Side-chain edits in a minibinder against phosphoglycerate mutase

A lone tyrosine is the only aromatic residue in the site considered here, a stretch of helix and loop on phosphoglycerate mutase from Rhodospirillales. Valines and leucines make up much of the remaining surface, alongside a few polar and charged residues. All structures and binding outcomes described below come from computational prediction, and none has been measured.

The target sequence is: MSDAFLFIRHGETDYNRRGVRCGGDIDIPLTAQGAAQAKAAAEQLLADGLRPDAIFVSPLQRTRRTAEILAETLGFTEPLIPHEGLRERRLGDWNGQPIADTQAWFDAKLTPPGGESETAFRTRLERALVDILVRPYRLPLLVGSKGVARIFVELTGGARTAPVGNAEVVRFPRVVLPRLATETYATVGTS

The starting minibinder, 64 residues long, is: MNPEEIAKLGPEAIAKYLRQRYPSWTLKDIFNYLILLSLHNRDDPEKRANVIGAMRIVKEEMAR

Predicted complex (target, then binder):
């Protein structure tokens, strides 16, 4: 078991090109550039000598198609593993609105009408990450979305503040959140 | 064995299984895995108790 897992944000979609919010309740395809980005990311993984032994994928078509292109280019022959818990945050009424016009709502931790609260989104991602990482894969690759990457930075104690780009591969430490580990230590420590 | 099956073993059997299955793992590696296994089974009191028991065994061995 390695000390890391890999994450990739899906390739470009039309909403990304237009600079508008695209939640997990919007199911749109990759652009041609998005598909090319996914292939280039896989070629970079090969060049770096990184060979995932499992690919977990969010259920959205943009993430599934990214994972399919990755698997083909990597020569990965095992089935892709769908995971509902990796789905992007549902954004409800915020969908399709300019990113610049909506950023203050995210900063204020508001809940999009018809979407997911920050707490609900974070909670299901914590459960998904534990479920994935308890599996004895050496180097799992998780295919998801921008909001998922943000939460994983927070969960793993990373300092990164810049958004993860389309088809950008990120290496996360495998160590589970200090808070969750501390709660478990307290339970084990009672004599 | 999958994580659910591992958690059904008694505490001593869990620790023994992991040492045998993953001989390159240190005691720290085993303990870190047991944290994940405990969280994975948090909604099953019997499995969670088995895993917590295994963690205590490993923690005592680490203290020697």
């Amino acid at each position: 078991m390695s000390d890391a897992f890999l994450f990739i944000r899906h390739g470009e979609t039309d909403y990304n090109r237009r600079g508008v919010r695209c939640g997990g309740d919007i199911d749109i395809p990759l652009t041609a550039q998005g598909a090319a980005q996914a292939k280039a990311a896989a070629e970079q993984l090969l060049a770096d000598g990184l060979r995932p032994d499992a690919i977990f994928v969010s259920p959205l078509q943009r993430t599934r198609r990214t994972a399919e292109i990755l698997a083909e280019t990597l020569g990965f022959t095992e089935p892709l593993i769908p995971h509902e818990g990796l789905r992007e945050r549902r954004l409800g009424d915020w969908n399709g609105q300019p990113i610049a016009d909506t950023q203050a709502w995210f900063d204020a931790k508001l809940t999009p009408p018809g979407g997911e609260s920050e707490t609900a989104f974070r909670t299901r991602l914590e459960r998904a990450l534990v479920d994935i990482l308890v599996r004895p894969y050496r180097l799992p690759l998780l295919v998801g979305s921008k909001g998922v990457a943000r939460i994983f930075v927070e969960l793993t104690g990373g300092a990164r503040t810049a958004p993860v780009g389309n088809a950008e591969v990120v290496r996360f430490p495998r160590v589970v959140l200090p808070r969750l580990a501390t709660e478990t230590y307290a339970t084990v420590g009672t004599s | 064995m999958n994580p659910e099956e591992i958690a059904k073993l008694g505490p001593e059997a869990i620790a023994k299984y992991l040492r045998q299955r993953y001989p390159s793992w240190t005691l720290k590696d085993i303990f870190n895995y047991l944290i994940l296994l405990s969280l994975h089974n948090r909604d099953d009191p019997e499995k969670r108790a088995n895993v917590i028991g295994a963690m205590r065994i490993v923690k005592e061995e680490m203290a020697r």

The binder lays its third helix across the target's nonpolar residues from Val130 to Val134 and from Leu180 to Tyr185, while its fourth helix meets target Thr184, Thr187 and Val188. Each round edits the best design so far, called the parent sequence, and is judged against it.

Round 1 makes I35S in the third helix, where the isoleucine rests against target Ala181, Thr184 and Tyr185. The edit is predicted to be neutral, and the parent sequence stays. Serine only grazes Thr184, so the isoleucine's packing appears dispensable in this background.

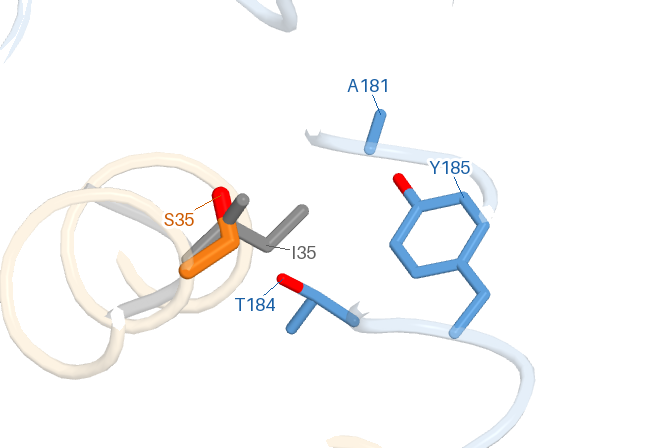
I35S beside target Ala181, Thr184 and Tyr185, with the old side chain in gray, the new one in orange and target residues in blue. Each close-up shows one of several predicted models, with close polar atoms joined by dashes; only those that persist from model to model count as bonds in the text.

Round 2 tests R48I, replacing a fourth-helix arginine that just reaches target Thr187. Predicted binding is weaker, and the edit is dropped. The variant cannot be placed reliably on the target, and so faint an original contact does not explain the loss.

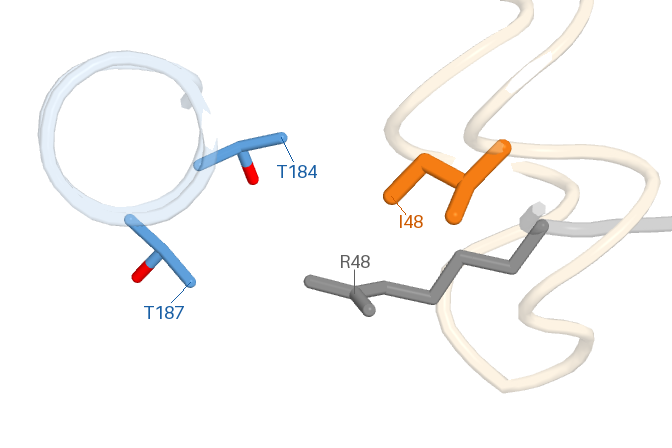
R48I with target Thr184 and Thr187.

In round 3, S38V/D43L alters a third-helix serine that brushes target Thr184 and a loop aspartate that forms a salt bridge with target Arg127. The pair is predicted to be severely damaging and is discarded. No dependable binding geometry emerges. Loss of the charge pair is a plausible cause, although its effect cannot be separated from that of the valine.

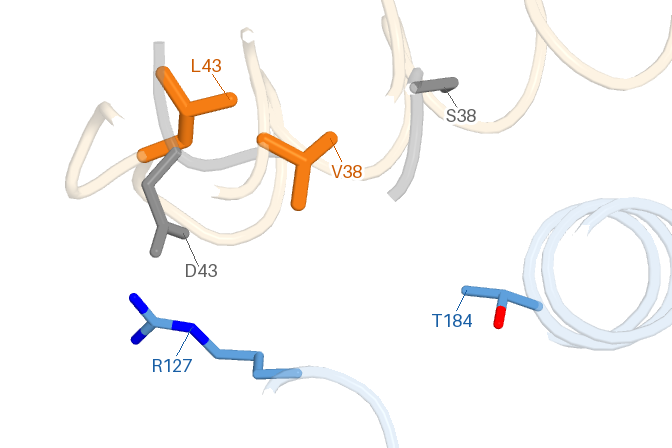
S38V/D43L with target Arg127 and Thr184.

Round 4 introduces P23K at a loop proline with no persistent target contact. Predicted binding is essentially unchanged, so the proline stays. The lysine also finds no lasting partner, as expected of a position outside the interface.

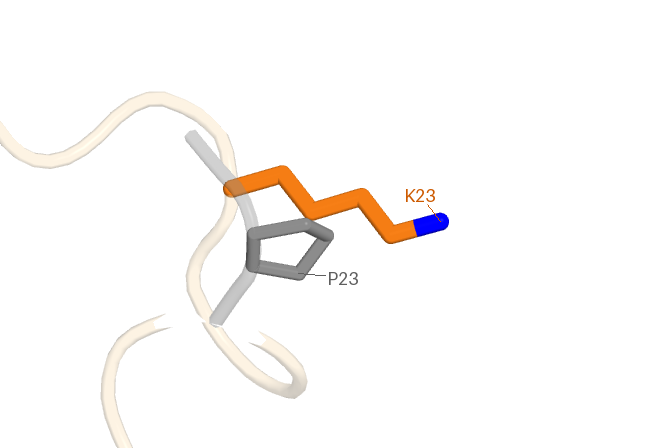
P23K, with no target residue near enough to be drawn.

Round 5 makes H40Y in the third helix, where the histidine lies against target Asp131 and Val134. The edit is predicted to boost binding and enters the parent sequence. Tyrosine keeps both contacts and adds target Val130, although binder Leu36 and Leu37 lose their packing against Val134. The larger ring probably covers this partly nonpolar helix face more fully.

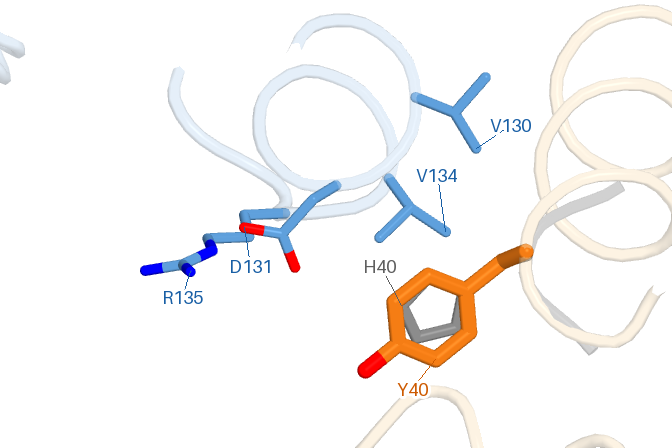
H40Y with target Val130, Asp131, Val134 and Arg135.

Round 6 applies R42W to a loop arginine that now forms a salt bridge with target Glu126 while leaning on the like-charged target Arg127. This is predicted to diminish binding, and the arginine is retained. Tryptophan makes only glancing contact with target Thr184, which suggests that the arginine's interactions outweigh the nearby repulsion.

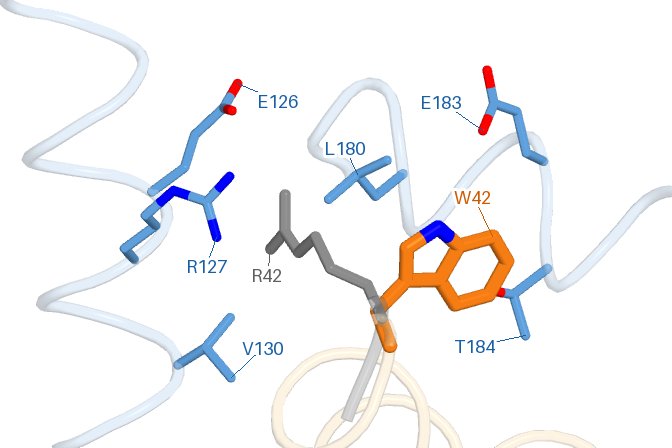
R42W with target residues including Glu126, Arg127 and Thr184.

Round 7 combines L36I/M55V. The third-helix leucine contacts target Leu133 and Val176, and the fourth-helix methionine contacts target Thr184 and Val188. Predicted binding is stronger, and both edits are carried forward. Binder Ile36 meets target Leu133, Val134 and Leu177, while Val55 keeps only Val188. Elsewhere, binder Trp25 gains target Pro136, and binder Ser38 hydrogen-bonds to Thr184. The compact, beta-branched side chains may let the helices seat more closely, but neither edit can be credited alone.

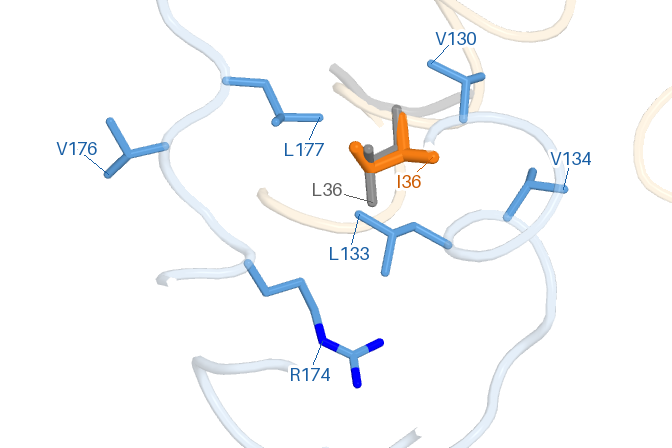
L36I with target residues including Leu133, Val134, Val176 and Leu177.

In round 8, I35L/R42Q replaces an isoleucine now resting on target Tyr185 and the arginine near target Arg127. The pair is predicted to destabilize the complex greatly and is set aside. Leucine contacts target Thr184 instead, glutamine scarcely reaches Arg127, binder Asn32 loses target Val175, and binder Ile36 trades target Leu177 for Val176. Since serine is tolerated at position 35 in round 1, leucine's shape or the missing arginine seems a likelier cause than the lost tyrosine contact.

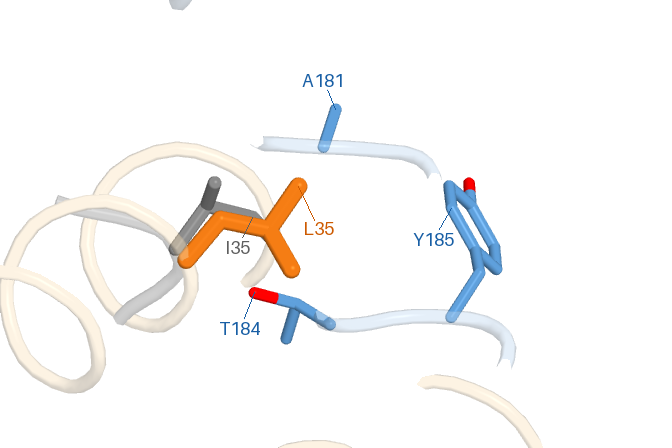
I35L with target Ala181, Thr184 and Tyr185.

Round 9 tests Y40K at the tyrosine covering target Val130, Asp131 and Val134. Predicted binding is much weaker, and the tyrosine remains. The variant has no trustworthy bound arrangement. Lysine could in principle pair with Asp131, but it probably cannot replace a broad ring over the valines.

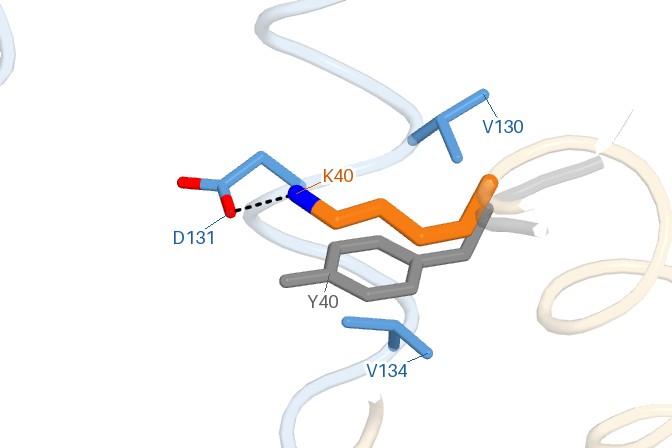
Y40K with target Val130, Asp131 and Val134.

Round 10 makes R42Y/R48Y. The first arginine sits near target Arg127, and the second now forms a salt bridge with target Glu183. The combination is predicted to be highly deleterious and is not kept. Its placement on the target is uncertain. Removing the salt bridge may contribute, and the result agrees with the earlier losses when either arginine alone gives way to an uncharged residue.

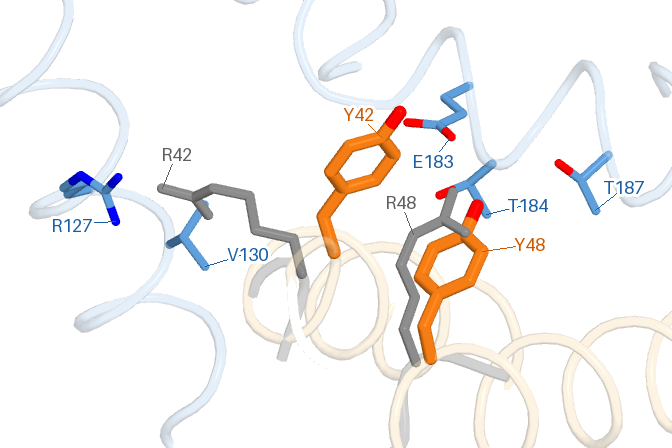
R42Y/R48Y laid onto the pose of the parent sequence, with target residues including Arg127, Glu183 and Thr187.

Round 11 brings D29R/I36M to the third helix. The aspartate lightly touches target Met1, and the isoleucine sits among target Leu133, Val134 and Leu177. The edits are predicted to diminish binding sharply and are dropped. Binder Arg29 reaches target Asp3 but also lies against the positively charged target Arg174. The new methionine contacts target Val130, Leu133 and Val176, and binder Asn32 loses target Val175. Charge repulsion, a more flexible side chain at position 36, or both could be responsible.

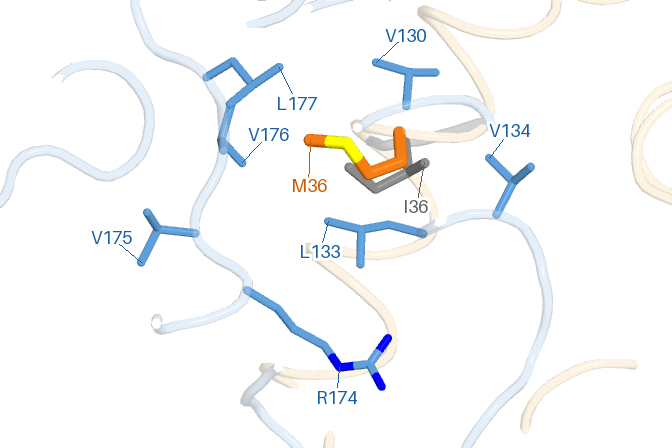
I36M with target residues including Val130, Leu133, Val134, Val176 and Leu177.

In round 12, F31N/I35K changes two third-helix residues that both lean on target Tyr185. Predicted binding is far weaker, leaving the parent sequence in place. No reliable pose is found. Putting an amide and a charge on this face together probably strips away too much nonpolar surface.

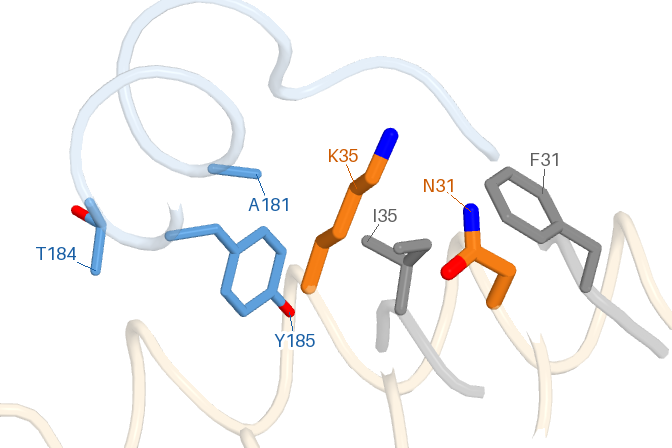
F31N/I35K with target Ala181, Thr184 and Tyr185.

Round 13 tests N32Y/R56L. The third-helix asparagine contacts target Val175, while the fourth-helix arginine lies on target Val188 and hydrogen-bonds to the backbone of target Thr187. The pair is predicted to be tolerated, without a gain that would carry it forward. Tyrosine spans target Val175 and Val176 and hydrogen-bonds to target Ser191, which binder Phe31 now also touches. Leucine keeps Val188 but cannot make the backbone hydrogen bond, so gains and losses may cancel.

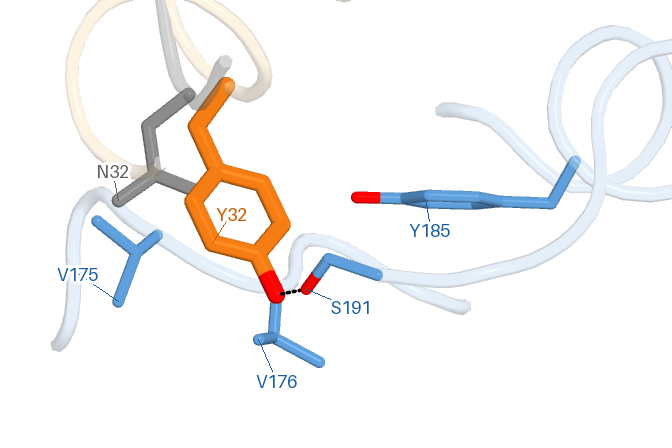
N32Y with target Val175, Val176, Tyr185 and Ser191.

Round 14 makes R19E/S24D/N32Q, in the second helix, the following loop and the third helix. Only the asparagine has a steady partner, target Val175. The set is predicted to be neutral and is not adopted. None of the new side chains holds a target contact, and binder Ile36 loses target Leu177, suggesting that these Val175 and Leu177 contacts contribute little.

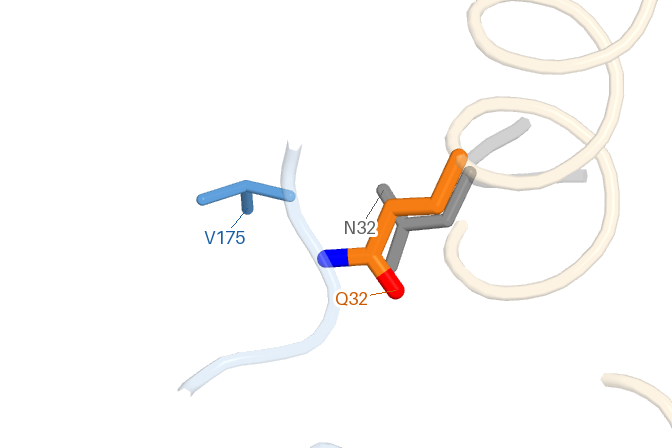
N32Q with target Val175.

Round 15 introduces S38Y/N41F/E60Q. The serine hydrogen-bonds to target Thr184, whereas the loop asparagine and fourth-helix glutamate have no lasting target contact. Together the edits are predicted to stabilize the complex, and all three join the parent sequence. Neither new ring engages the target steadily, and the glutamine only skims target Thr190. The binder instead shifts, bringing its Phe31 onto target Ala181 and moving its Ile35 from target Tyr185 to Ala181 and Thr184. Binder Ile36 and Ile52 lose target Leu177 and Val188, respectively. The benefit may come indirectly from this reseating and cannot be assigned to one edit.

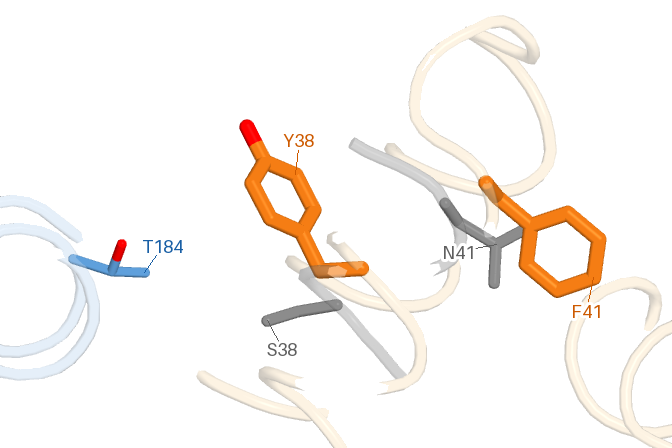
S38Y/N41F with target Thr184.

In round 16, L37F/V55I enlarges a third-helix leucine that grazes target Val134 and the valine resting on target Val188. This is predicted to be strongly deleterious, and neither edit is kept. Phenylalanine settles against Val134 and isoleucine retains Val188, but binder Phe31 loses target Ala181, binder Arg56 loses target Gly189, and binder Lys59 loses its hydrogen bond to the Val188 backbone. The added bulk may lever neighboring surfaces apart.

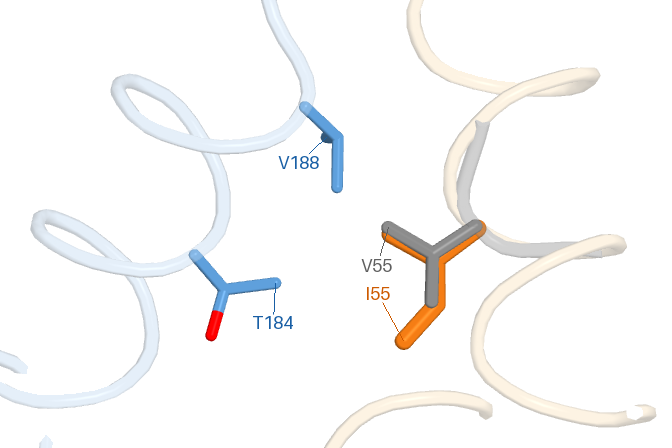
V55I with target Thr184 and Val188.

Round 17 makes P3T in the first helix, where the proline sits against target Val134. Predicted binding is much weaker, so the proline is retained. Threonine touches the same valine, and the contacts therefore do not explain the result. Proline's rigid ring may help set the start of the helix.

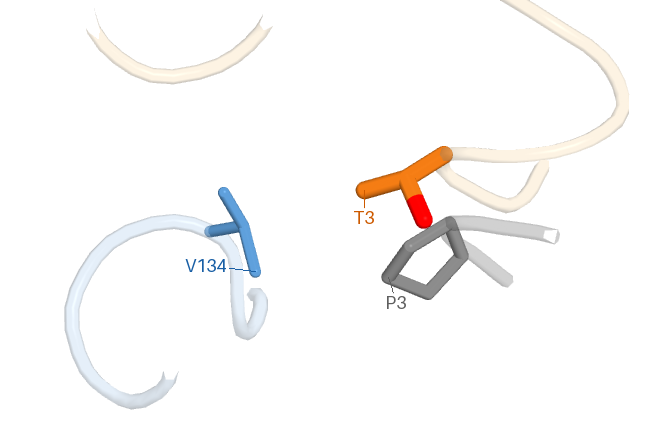
P3T with target Val134.

The best design overall comes from round 15 and carries L36I/S38Y/H40Y/N41F/M55V/E60Q. Its predicted binding is far stronger than that of the starting design, and its interface is modelled with confidence.

Its sequence is: MNPEEIAKLGPEAIAKYLRQRYPSWTLKDIFNYLIILYLYFRDDPEKRANVIGAVRIVKQEMAR

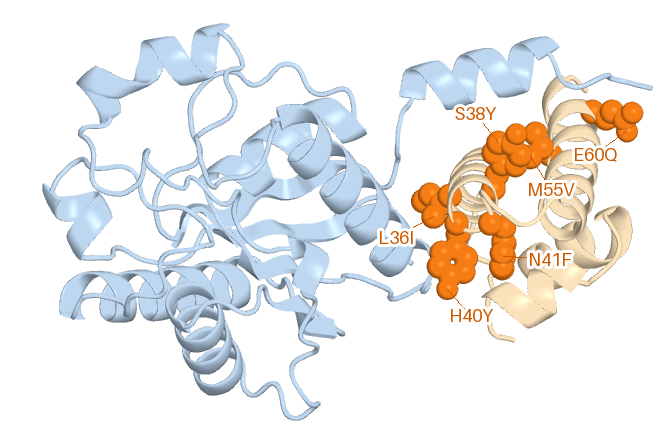
The whole final complex, with the target in pale blue, the binder in pale orange and side chains that differ from the start as orange spheres.

Against this target, the predictions favor a closely fitted nonpolar face on the binder's third helix. Tyrosine at position 40 has the clearest support, faring better than histidine or lysine over target Val130, Asp131 and Val134. Binder Ile36 and Leu39 supply aliphatic packing around target Val130 and Val176, while binder Tyr33 and Pro3 also meet Val134, the tyrosine adding a hydrogen bond to its backbone. Binder Phe31 and Ile35 cover the target helix from Ala181 to Tyr185, although position 35 tolerates serine in the starting design. On the fourth helix, a compact Val55 meets target Val188 and Lys59 hydrogen-bonds to the nearby target backbone. Aromatic residues at binder positions 38 and 41 are supported only as a set with Gln60.

The predictions also favor keeping binder Arg42, Asp43 and Arg48 at the charged rim, while leaving latitude at positions 19, 23, 24 and 32. They argue against lysine at position 40 and threonine at position 3. With less certainty, because the edits come in pairs, they also disfavor making positions 31 and 35 both polar, placing a positive charge beside target Arg174, and adding bulk at positions 37 and 55.